# Nanobody design against a helical face of a SMEK domain-containing protein

A helical tyrosine stood out at this site on the target, a SMEK domain-containing protein from Enterobacterales. The starting nanobody surrounded it with residues from its framework and every CDR loop.

Target sequence: MLHKKSAQENVAFGLAVLKYYLRFNSKENLQDANVSSEELISNLINILKDTNFVCTSEISATYPGIDALDKENKLGLQITHTKNTSKINKTIDKIRINKVNEEIDTLYFFITSERQKKYTIKAQCPKLNVTTNNILDFDDLTKLLSKSQDKLNKAESELMKAMPRLYHEGKE

Starting nanobody: EVQLVESGGGLVQAGESLRLSCAASGSTISRSPIGWYRQPPGKQREGVAAILGRSRILYAESVKGRFAISKANAKNTVYLQMNSLRPEDTAVYYCKVVVGTRDYWGQGTQVTVSS

Predicted starting complex, target first:
């Protein structure tokens, strides 16, 4: 029943719900959520970028400045509601000060609100690659996933596994 | 262009009820997560109630049992029934919808609950 709707429709719907939920200051978790919001976002980025991010909360070590790590590829991911350039620069500084750039050489951001149209990245960190192309939001995720049917199908599967009641029984 | 217009706010006594309405135009909201936030004086905007899917409804703990959210798809309108109002419910109430992945907010309606 769910496959009667396009994967694009199901992904767009799931991302809209996730975005709404993340802004909602409720003490209650999303009912029947099987993973944290950070884990779900990390998994969606993994599909988009062919990476292997794992949430740092699932790792014994502390990594100031990032929420997920792809250790093999030396990638860091910061997930934040704060969209402004100051947050970007402060995160880069935190990585430099705590020498997290010894573990990663590329930093991504996922903005759970809406990213700015333009960023001026002033902070300097040795051996760390941060460009505006590495700063993504839900609109970017939707547009970029839509360019590949295979990635759309994988993203649809991840959203359905994470929020099964949202999609259950095909009632829309 | 998606537009949201709230109405139904006002000044009421503690224990009374109000019903807020949010009329949407520029897009059908039947399949969009939609709901209400509020900003109490001097505080950050906080979630109140939302309809995320066909049957997935959220309430803030402070309003459970007192507030009820509903939607009339034929009128492209979402409602917030606020019963047993308390002075701490005083706030500007905002309607919000996510269409695609973009946020749209109303201008807000003032609710003031006097003791």
């Amino acid at each position: 029943m769910l496959h009667k709707k396009s994967a694009q429709e199901n992904v767009a719907f799931g991302l809209a719900v996730l975005k709404y939920y993340l802004r909602f200051n409720s003490k209650e978790n999303l009912q029947d959520a099987n993973v944290s919001s950070e884990e779900l976002i990390s998994n969606l980025i993994n599909i988009l970028k062919d990476t292997n991010f794992v949430c740092t909360s699932e790792i014994s070590a502390t990594y100031p400045g990032i929420d997920a790590l792809d250790k093999e590829n030396k990638l860091g991911l910061q997930i934040t509601h704060t969209k402004n350039t100051s947050k970007i620069n402060k995160t880069i500084d935190k990585i430099r000060i705590n020498k997290v750039n010894e573990e990663i050489d590329t930093l991504y951001f996922f903005i759970t609100s809406e990213r700015q149209k333009k960023y001026t990245i002033k902070a300097q960190c040795p051996k760390l690659n941060v460009t505006t192309n590495n700063i993504l939001d839900f609109d970017d995720l939707t547009k970029l996933l839509s360019k590949s049917q295979d990635k759309l199908n994988k993203a649809e599967s991840e959203l359905m596994k994470a929020m099964p009641r949202l999609y259950h029984e095909g009632k829309e | 262009e998606v537009q949201l217009v709230e109405s139904g706010g006002g000044l009421v006594q503690a224990g009374e009820s109000l019903r807020l309405s949010c009329a949407a135009s520029g897009s059908t909201i039947s399949r969009s997560p939609i709901g209400w936030y509020r900003q109490p004086p001097g505080k950050q905007r906080e979630g109140v109630a939302a309809i995320l899917g066909r049957s997935r409804i959220l309430y803030a703990e402070s309003v459970k049992g007192r507030f009820a959210i509903s939607k009339a798809n034929a009128k492209n309108t979402v409602y917030l029934q606020m019963n047993s109002l308390r002075p701490e419910d005083t706030a500007v109430y905002y309607c919000k919808v996510v269409v695609g992945t973009r946020d749209y907010w109303g201008q807000g309606t003032q609710v003031t609950v006097s003791s």

All structures were computed, and every statement about binding is a prediction from a modeled interface, not a measurement. Numbering runs sequentially along each chain and follows no antibody scheme.

That tyrosine, target Y20, lay in a hydrophobic patch with A16, V17, Y21 and F24, bordered by the basic K19 and R23. Every mutation was made in the binder, and the starting nanobody was the first running best.

## 1. T to G at position 101, D to P at position 103

Predicted binding with these CDR3 mutations worsened sharply. Binder T101 had hydrogen-bonded to target K19 and D139 and rested against F138, while binder D103 had formed a salt bridge with K19. The variant could not be placed reliably. Lost polar contacts or an altered loop shape may have been responsible.

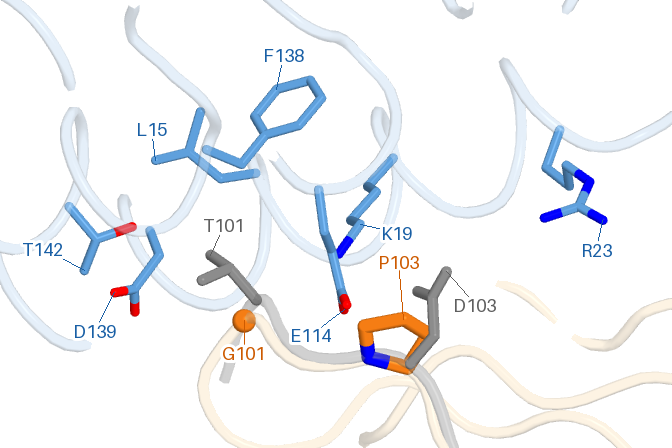
T to G at position 101 and D to P at position 103, overlaid on the earlier pose, with old side chains gray, new ones orange and target residues, including K19 and D139, blue. The close-ups each come from a single predicted structure, whose polar contacts are dashed; the description keeps to bonds found in a majority of the models.

## 2. P to F at position 33, D to Q at position 103

For this variant, the interface was predicted to bind far worse. Binder P33 in CDR1 had fitted against target A16, V17 and Y20, and binder D103 had paired with target K19. No dependable pose emerged. Phenylalanine may have been too bulky, but glutamine also removed a charge, and the effects could not be separated.

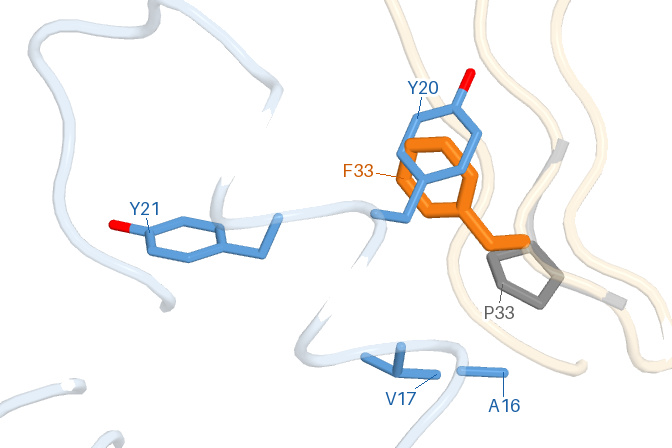
P to F at position 33, overlaid on the earlier pose beside target A16, V17, Y20 and Y21.

## 3. R to T at position 56, V to S at position 98

In the presence of these mutations, modeled binding appeared enhanced, and the variant became the running best. In CDR2, R56 had contacted target Q31 and formed a salt bridge with D32, whereas T56 only grazed L30 and L166. In CDR3, S98 touched target A16 and Y20 more lightly than valine had.

Elsewhere, binder L52 gained packing against target Y21, and binder R45 no longer sat near the like-charged target R23. These changes may have outweighed the losses, which included the contact of binder W105 with R23.

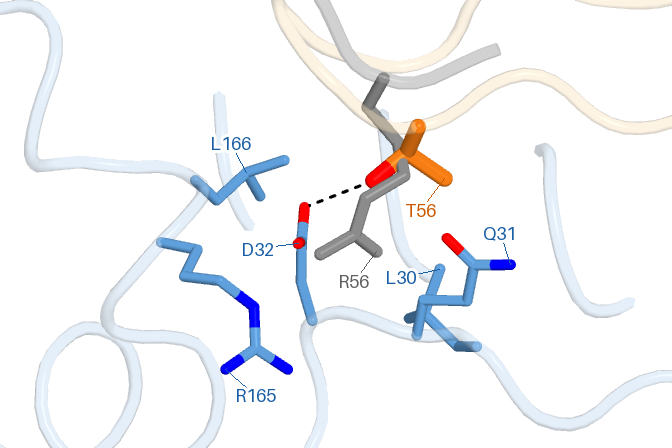
R to T at position 56, with target L30, Q31, D32 and L166.

## 4. G to S at position 53, R to S at position 54

With these CDR2 mutations, the binder was expected to grip the target far worse. G53 had only brushed target L166, as R54 had H168 and E169, so lost contacts explained little. The variant's placement was uncertain. The loop may have needed a backbone conformation that glycine adopts more easily than serine.

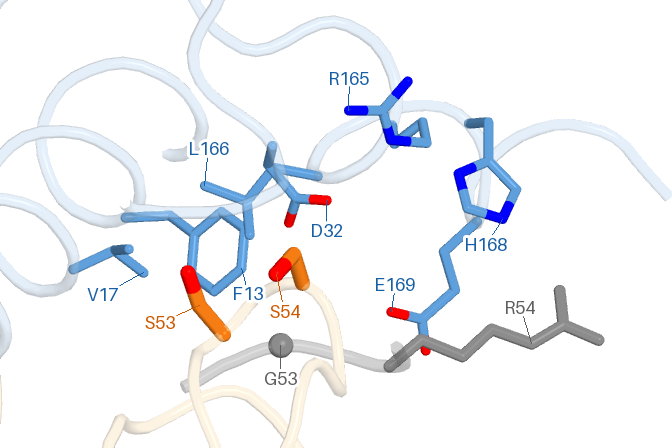
G to S at position 53 and R to S at position 54, overlaid on the earlier pose near target L166, H168 and E169.

## 5. L to W at position 58, T to S at position 101

Predicted binding suffered badly with this pair, and no trustworthy pose was found. L58 in CDR2 had lain against target Y21 and F24. In the running best, T101 had hydrogen-bonded to target K19 and D139 and packed against D139 and T142. Serine kept the hydroxyl, making crowding by tryptophan a plausible cause, though neither mutation was tested alone.

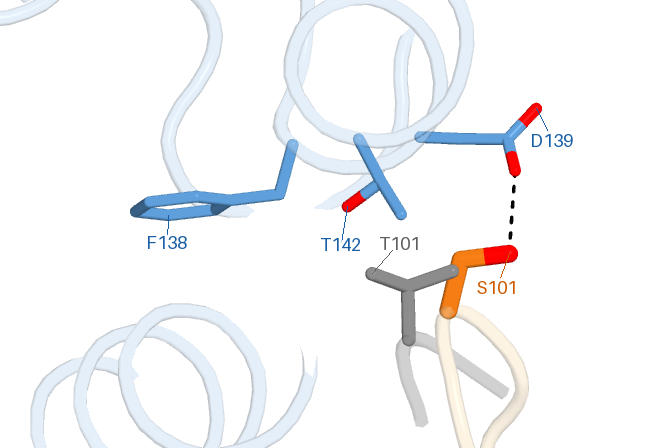
T to S at position 101, with target F138, D139 and T142.

## 6. G to A at position 35, S to N at position 55

Versus the running best, this variant was computed to bind far worse. G35 in CDR1 had made a backbone hydrogen bond to target Y20, which alanine replaced with packing. Binder P33 lost target A16 and V17 and met F13, suggesting that the added methyl group shifted the binder along the helix. A new hydrogen bond from binder S98 to Y20 apparently did not compensate. Position 55 in CDR2 merely traded a faint contact with target Q31 for one with E169.

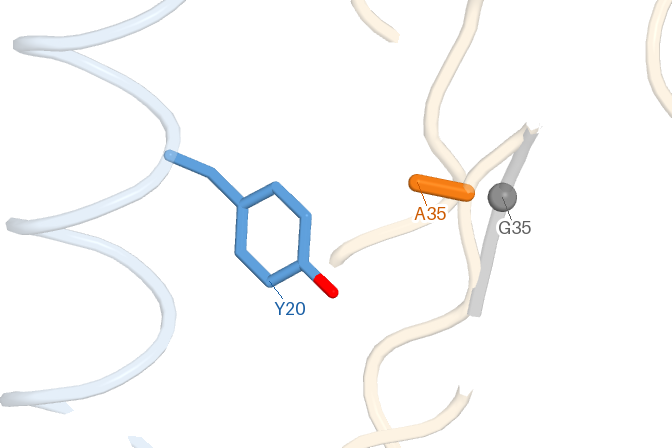
G to A at position 35 beside target Y20, with the old binder overlaid on the new pose.

## 7. L to I at position 58, S to A at position 98

Modeled binding with these mutations worsened. I58 still packed against target Y21 and F24, and A98 skimmed A16 and Y20 as serine had, so the local contacts did not explain the decline. Farther away, CDR2 gained backbone hydrogen bonds to target E169, while binder K64 lost its salt bridge with target E28.

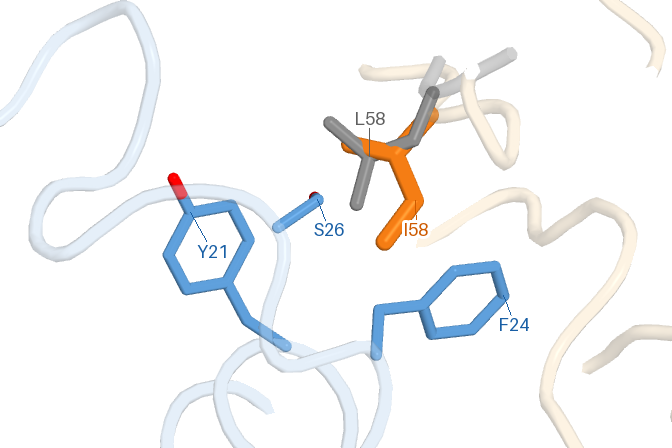
L to I at position 58, with target Y21, F24 and S26.

## 8. T to N at position 101

For this variant, the interface was predicted to bind about the same, and the running best kept threonine. Asparagine preserved the hydrogen bonds to target K19 and D139 but gave up packing against D139 and T142. That packing was either dispensable or offset by new CDR2 contacts with target L30 and D32.

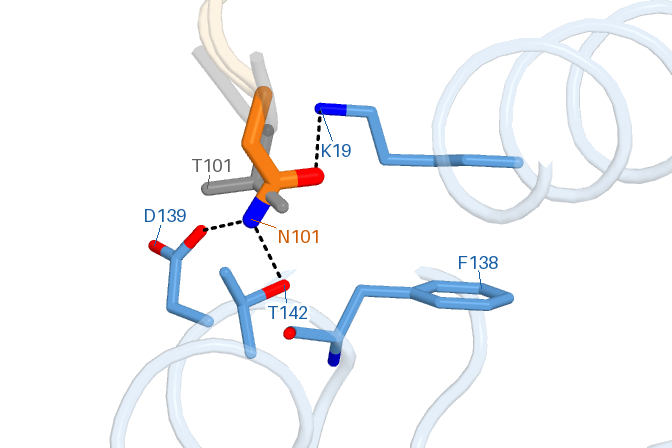
T to N at position 101, with target K19, F138, D139 and T142.

## 9. L to I at position 58, D to E at position 103

In the presence of this pair, computed binding appeared diminished. I58 kept target Y21 and F24 and added Y20, while E103 retained the salt bridge that aspartate had been making with target R23. However, binder R31 lost its packing against target K5 and F13, and binder T101 its hydrogen bond to target D139. Isoleucine at position 58 had also accompanied the decline in variant 7, hinting that branching near the backbone suited this spot poorly.

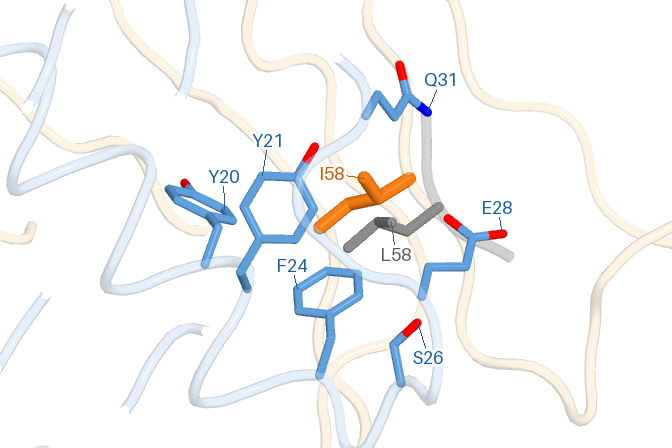
L to I at position 58, with target Y20, Y21, F24 and S26.

## 10. I to V at position 34, S to D at position 55

With these mutations, the binder was predicted to grip the target much less well, and its position was unresolved. I34 in CDR1 had made only glancing contact with target Y20, as had S55 with Q31. Aspartate may have been repelled by nearby target D32, or valine may have loosened the nanobody's core, but the contacts established neither.

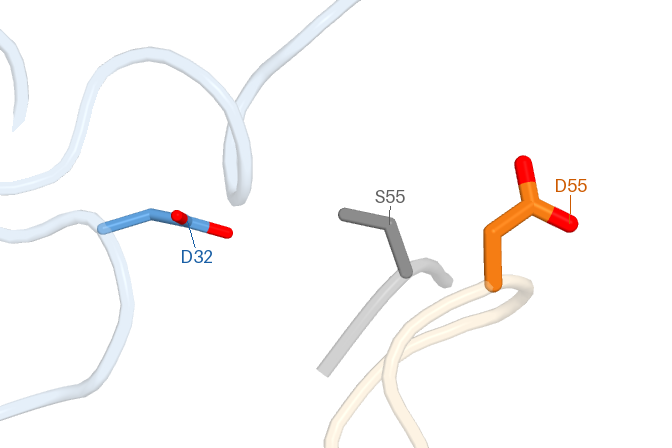
S to D at position 55, with target D32.

## 11. R to K at position 31, L to N at position 58

Expected binding suffered heavily here. R31 in CDR1 had packed against target K5 and F13 and hydrogen-bonded to N10, despite sharing a positive charge with K5. Binder L58 had covered target Y21 and F24. The variant yielded no credible pose. Polar asparagine probably matched those rings poorly, and lysine lacked arginine's flat, hydrogen-bonding guanidinium group, so either could have contributed.

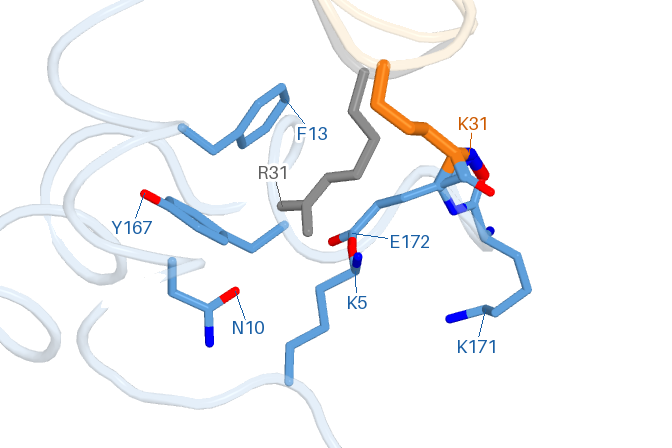
R to K at position 31, with target K5, N10 and F13.

## 12. R to G at position 54, G to P at position 100

Versus the running best, this variant was predicted to bind better, and both mutations were carried forward. G100 in CDR3 had scarcely reached target A16, whereas proline packed against A12. G54 gave up arginine's light contacts with target H168 and E169 and made no stable new ones.

Proline may have stiffened the loop while adding nonpolar surface, although its contribution was not isolated. Binder T101 lost its hydrogen bond to target D139 and its packing against T142, so neither seemed essential.

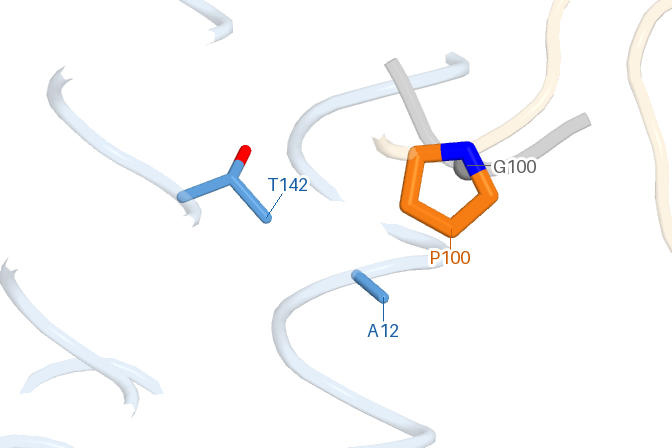
G to P at position 100, with target A12 and T142.

## 13. V to I at position 99

Predicted binding with this CDR3 mutation improved, making the variant the running best. Isoleucine made the same backbone hydrogen bond to target K19 as valine, while binder T101 regained packing against target T142. The benefit was therefore probably indirect, with the larger side chain helping to seat the loop.

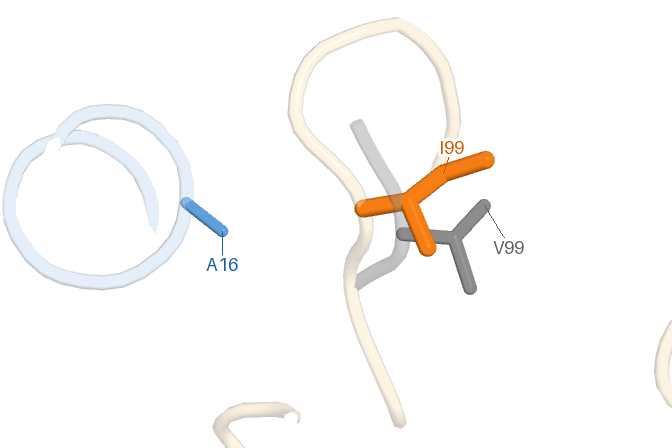
V to I at position 99, with target A16.

## 14. R to V at position 31

For this variant, the modeled interface bound far worse. Arginine had lain against target K5 and F13 and hydrogen-bonded to N10. Valine only grazed K5, F13 and E172, and binder T101 lost target T142. This lone mutation tied the decline to position 31, where arginine's reach and polar tip probably mattered.

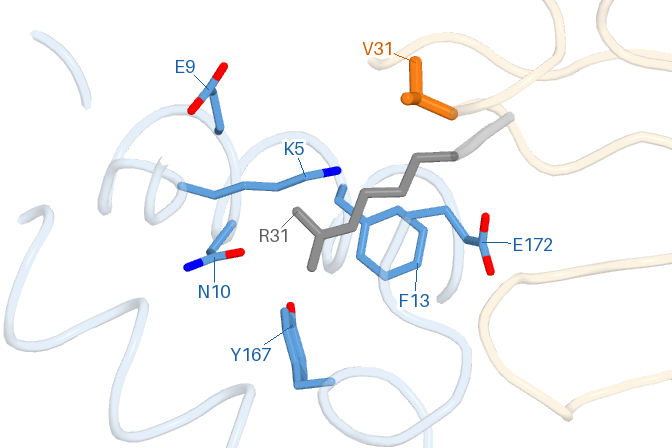
R to V at position 31, with target K5, N10, F13 and E172.

## 15. R to L at position 31, I to Y at position 99

In the presence of these mutations, predicted binding appeared diminished. Leucine lost the hydrogen bond to target N10 and touched K5 and F13 only lightly. Y99 kept the backbone bond to target K19, while binder L52 and T101 lost packing against target Y21 and T142, respectively. The decline was milder than with valine, perhaps because leucine is longer, though the tyrosine clouded that comparison.

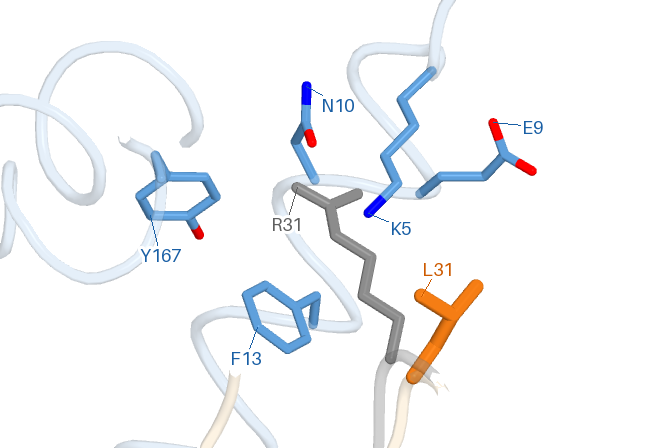
R to L at position 31, with target K5, N10 and F13.

## 16. L to P at position 58

With this mutation, the binder was expected to grip the target far worse. Leucine had packed against target Y21, F24 and S26, whereas proline hardly reached F24. Binder K64 lost its salt bridge to target E28, and binder P100 lost contacts with target A16 and K19. Proline probably both uncovered the aromatic patch and distorted the binder's backbone.

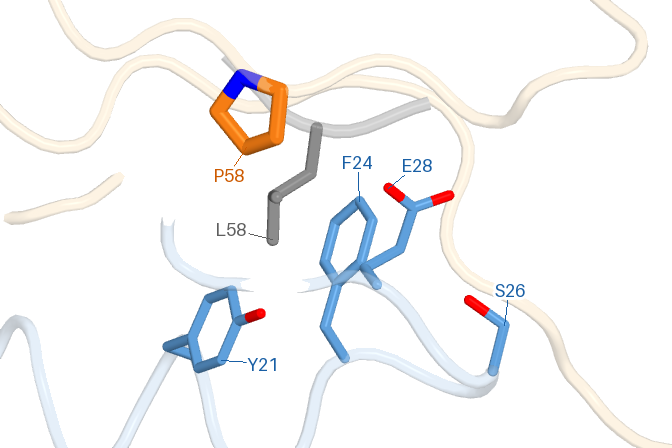
L to P at position 58, with target Y21, F24, S26 and E28.

## The best design and what the target wanted

Variant 13 was the best overall: EVQLVESGGGLVQAGESLRLSCAASGSTISRSPIGWYRQPPGKQREGVAAILGGSTILYAESVKGRFAISKANAKNTVYLQMNSLRPEDTAVYYCKVSIPTRDYWGQGTQVTVSS

It carried R to G at position 54, R to T at position 56, V to S at position 98, V to I at position 99 and G to P at position 100. It was predicted to bind far better than the starting nanobody, with moderate confidence in the modeled interface.

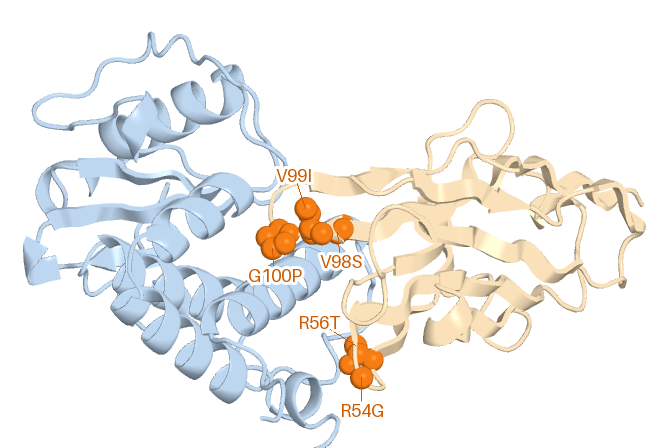
The whole final complex, with the target pale blue, the binder pale orange and side chains that differ from the start as orange spheres.

The predictions favored a close fit around target Y20. Binder P33, Y37, A50, L52, K96 and S98 packed against it, and G35 and K96 supplied backbone hydrogen bonds. On one flank they favored leucine at binder position 58, against target Y21 and F24. On the other they favored arginine at position 31, reaching target K5, N10 and F13. Complementary charges lined the edge, with binder K64 meeting target E28 and binder D103 meeting target K19 and R23.

In CDR3, the predictions preferred isoleucine at position 99, followed by a proline that lay against target A12, L15, A16 and T142 in the final model. Position 101 accepted either threonine or asparagine, and the arginines at positions 54 and 56 were dispensable.

The clearest mutations to avoid were those to valine at position 31 and proline at position 58, each of which sharply weakened predicted binding on its own. With less certainty, because the mutations came in pairs, the predictions also disfavored added bulk at positions 33, 35 and 53, an acid at 55, the other replacements tried at 58 and loss of the negative charge at 103.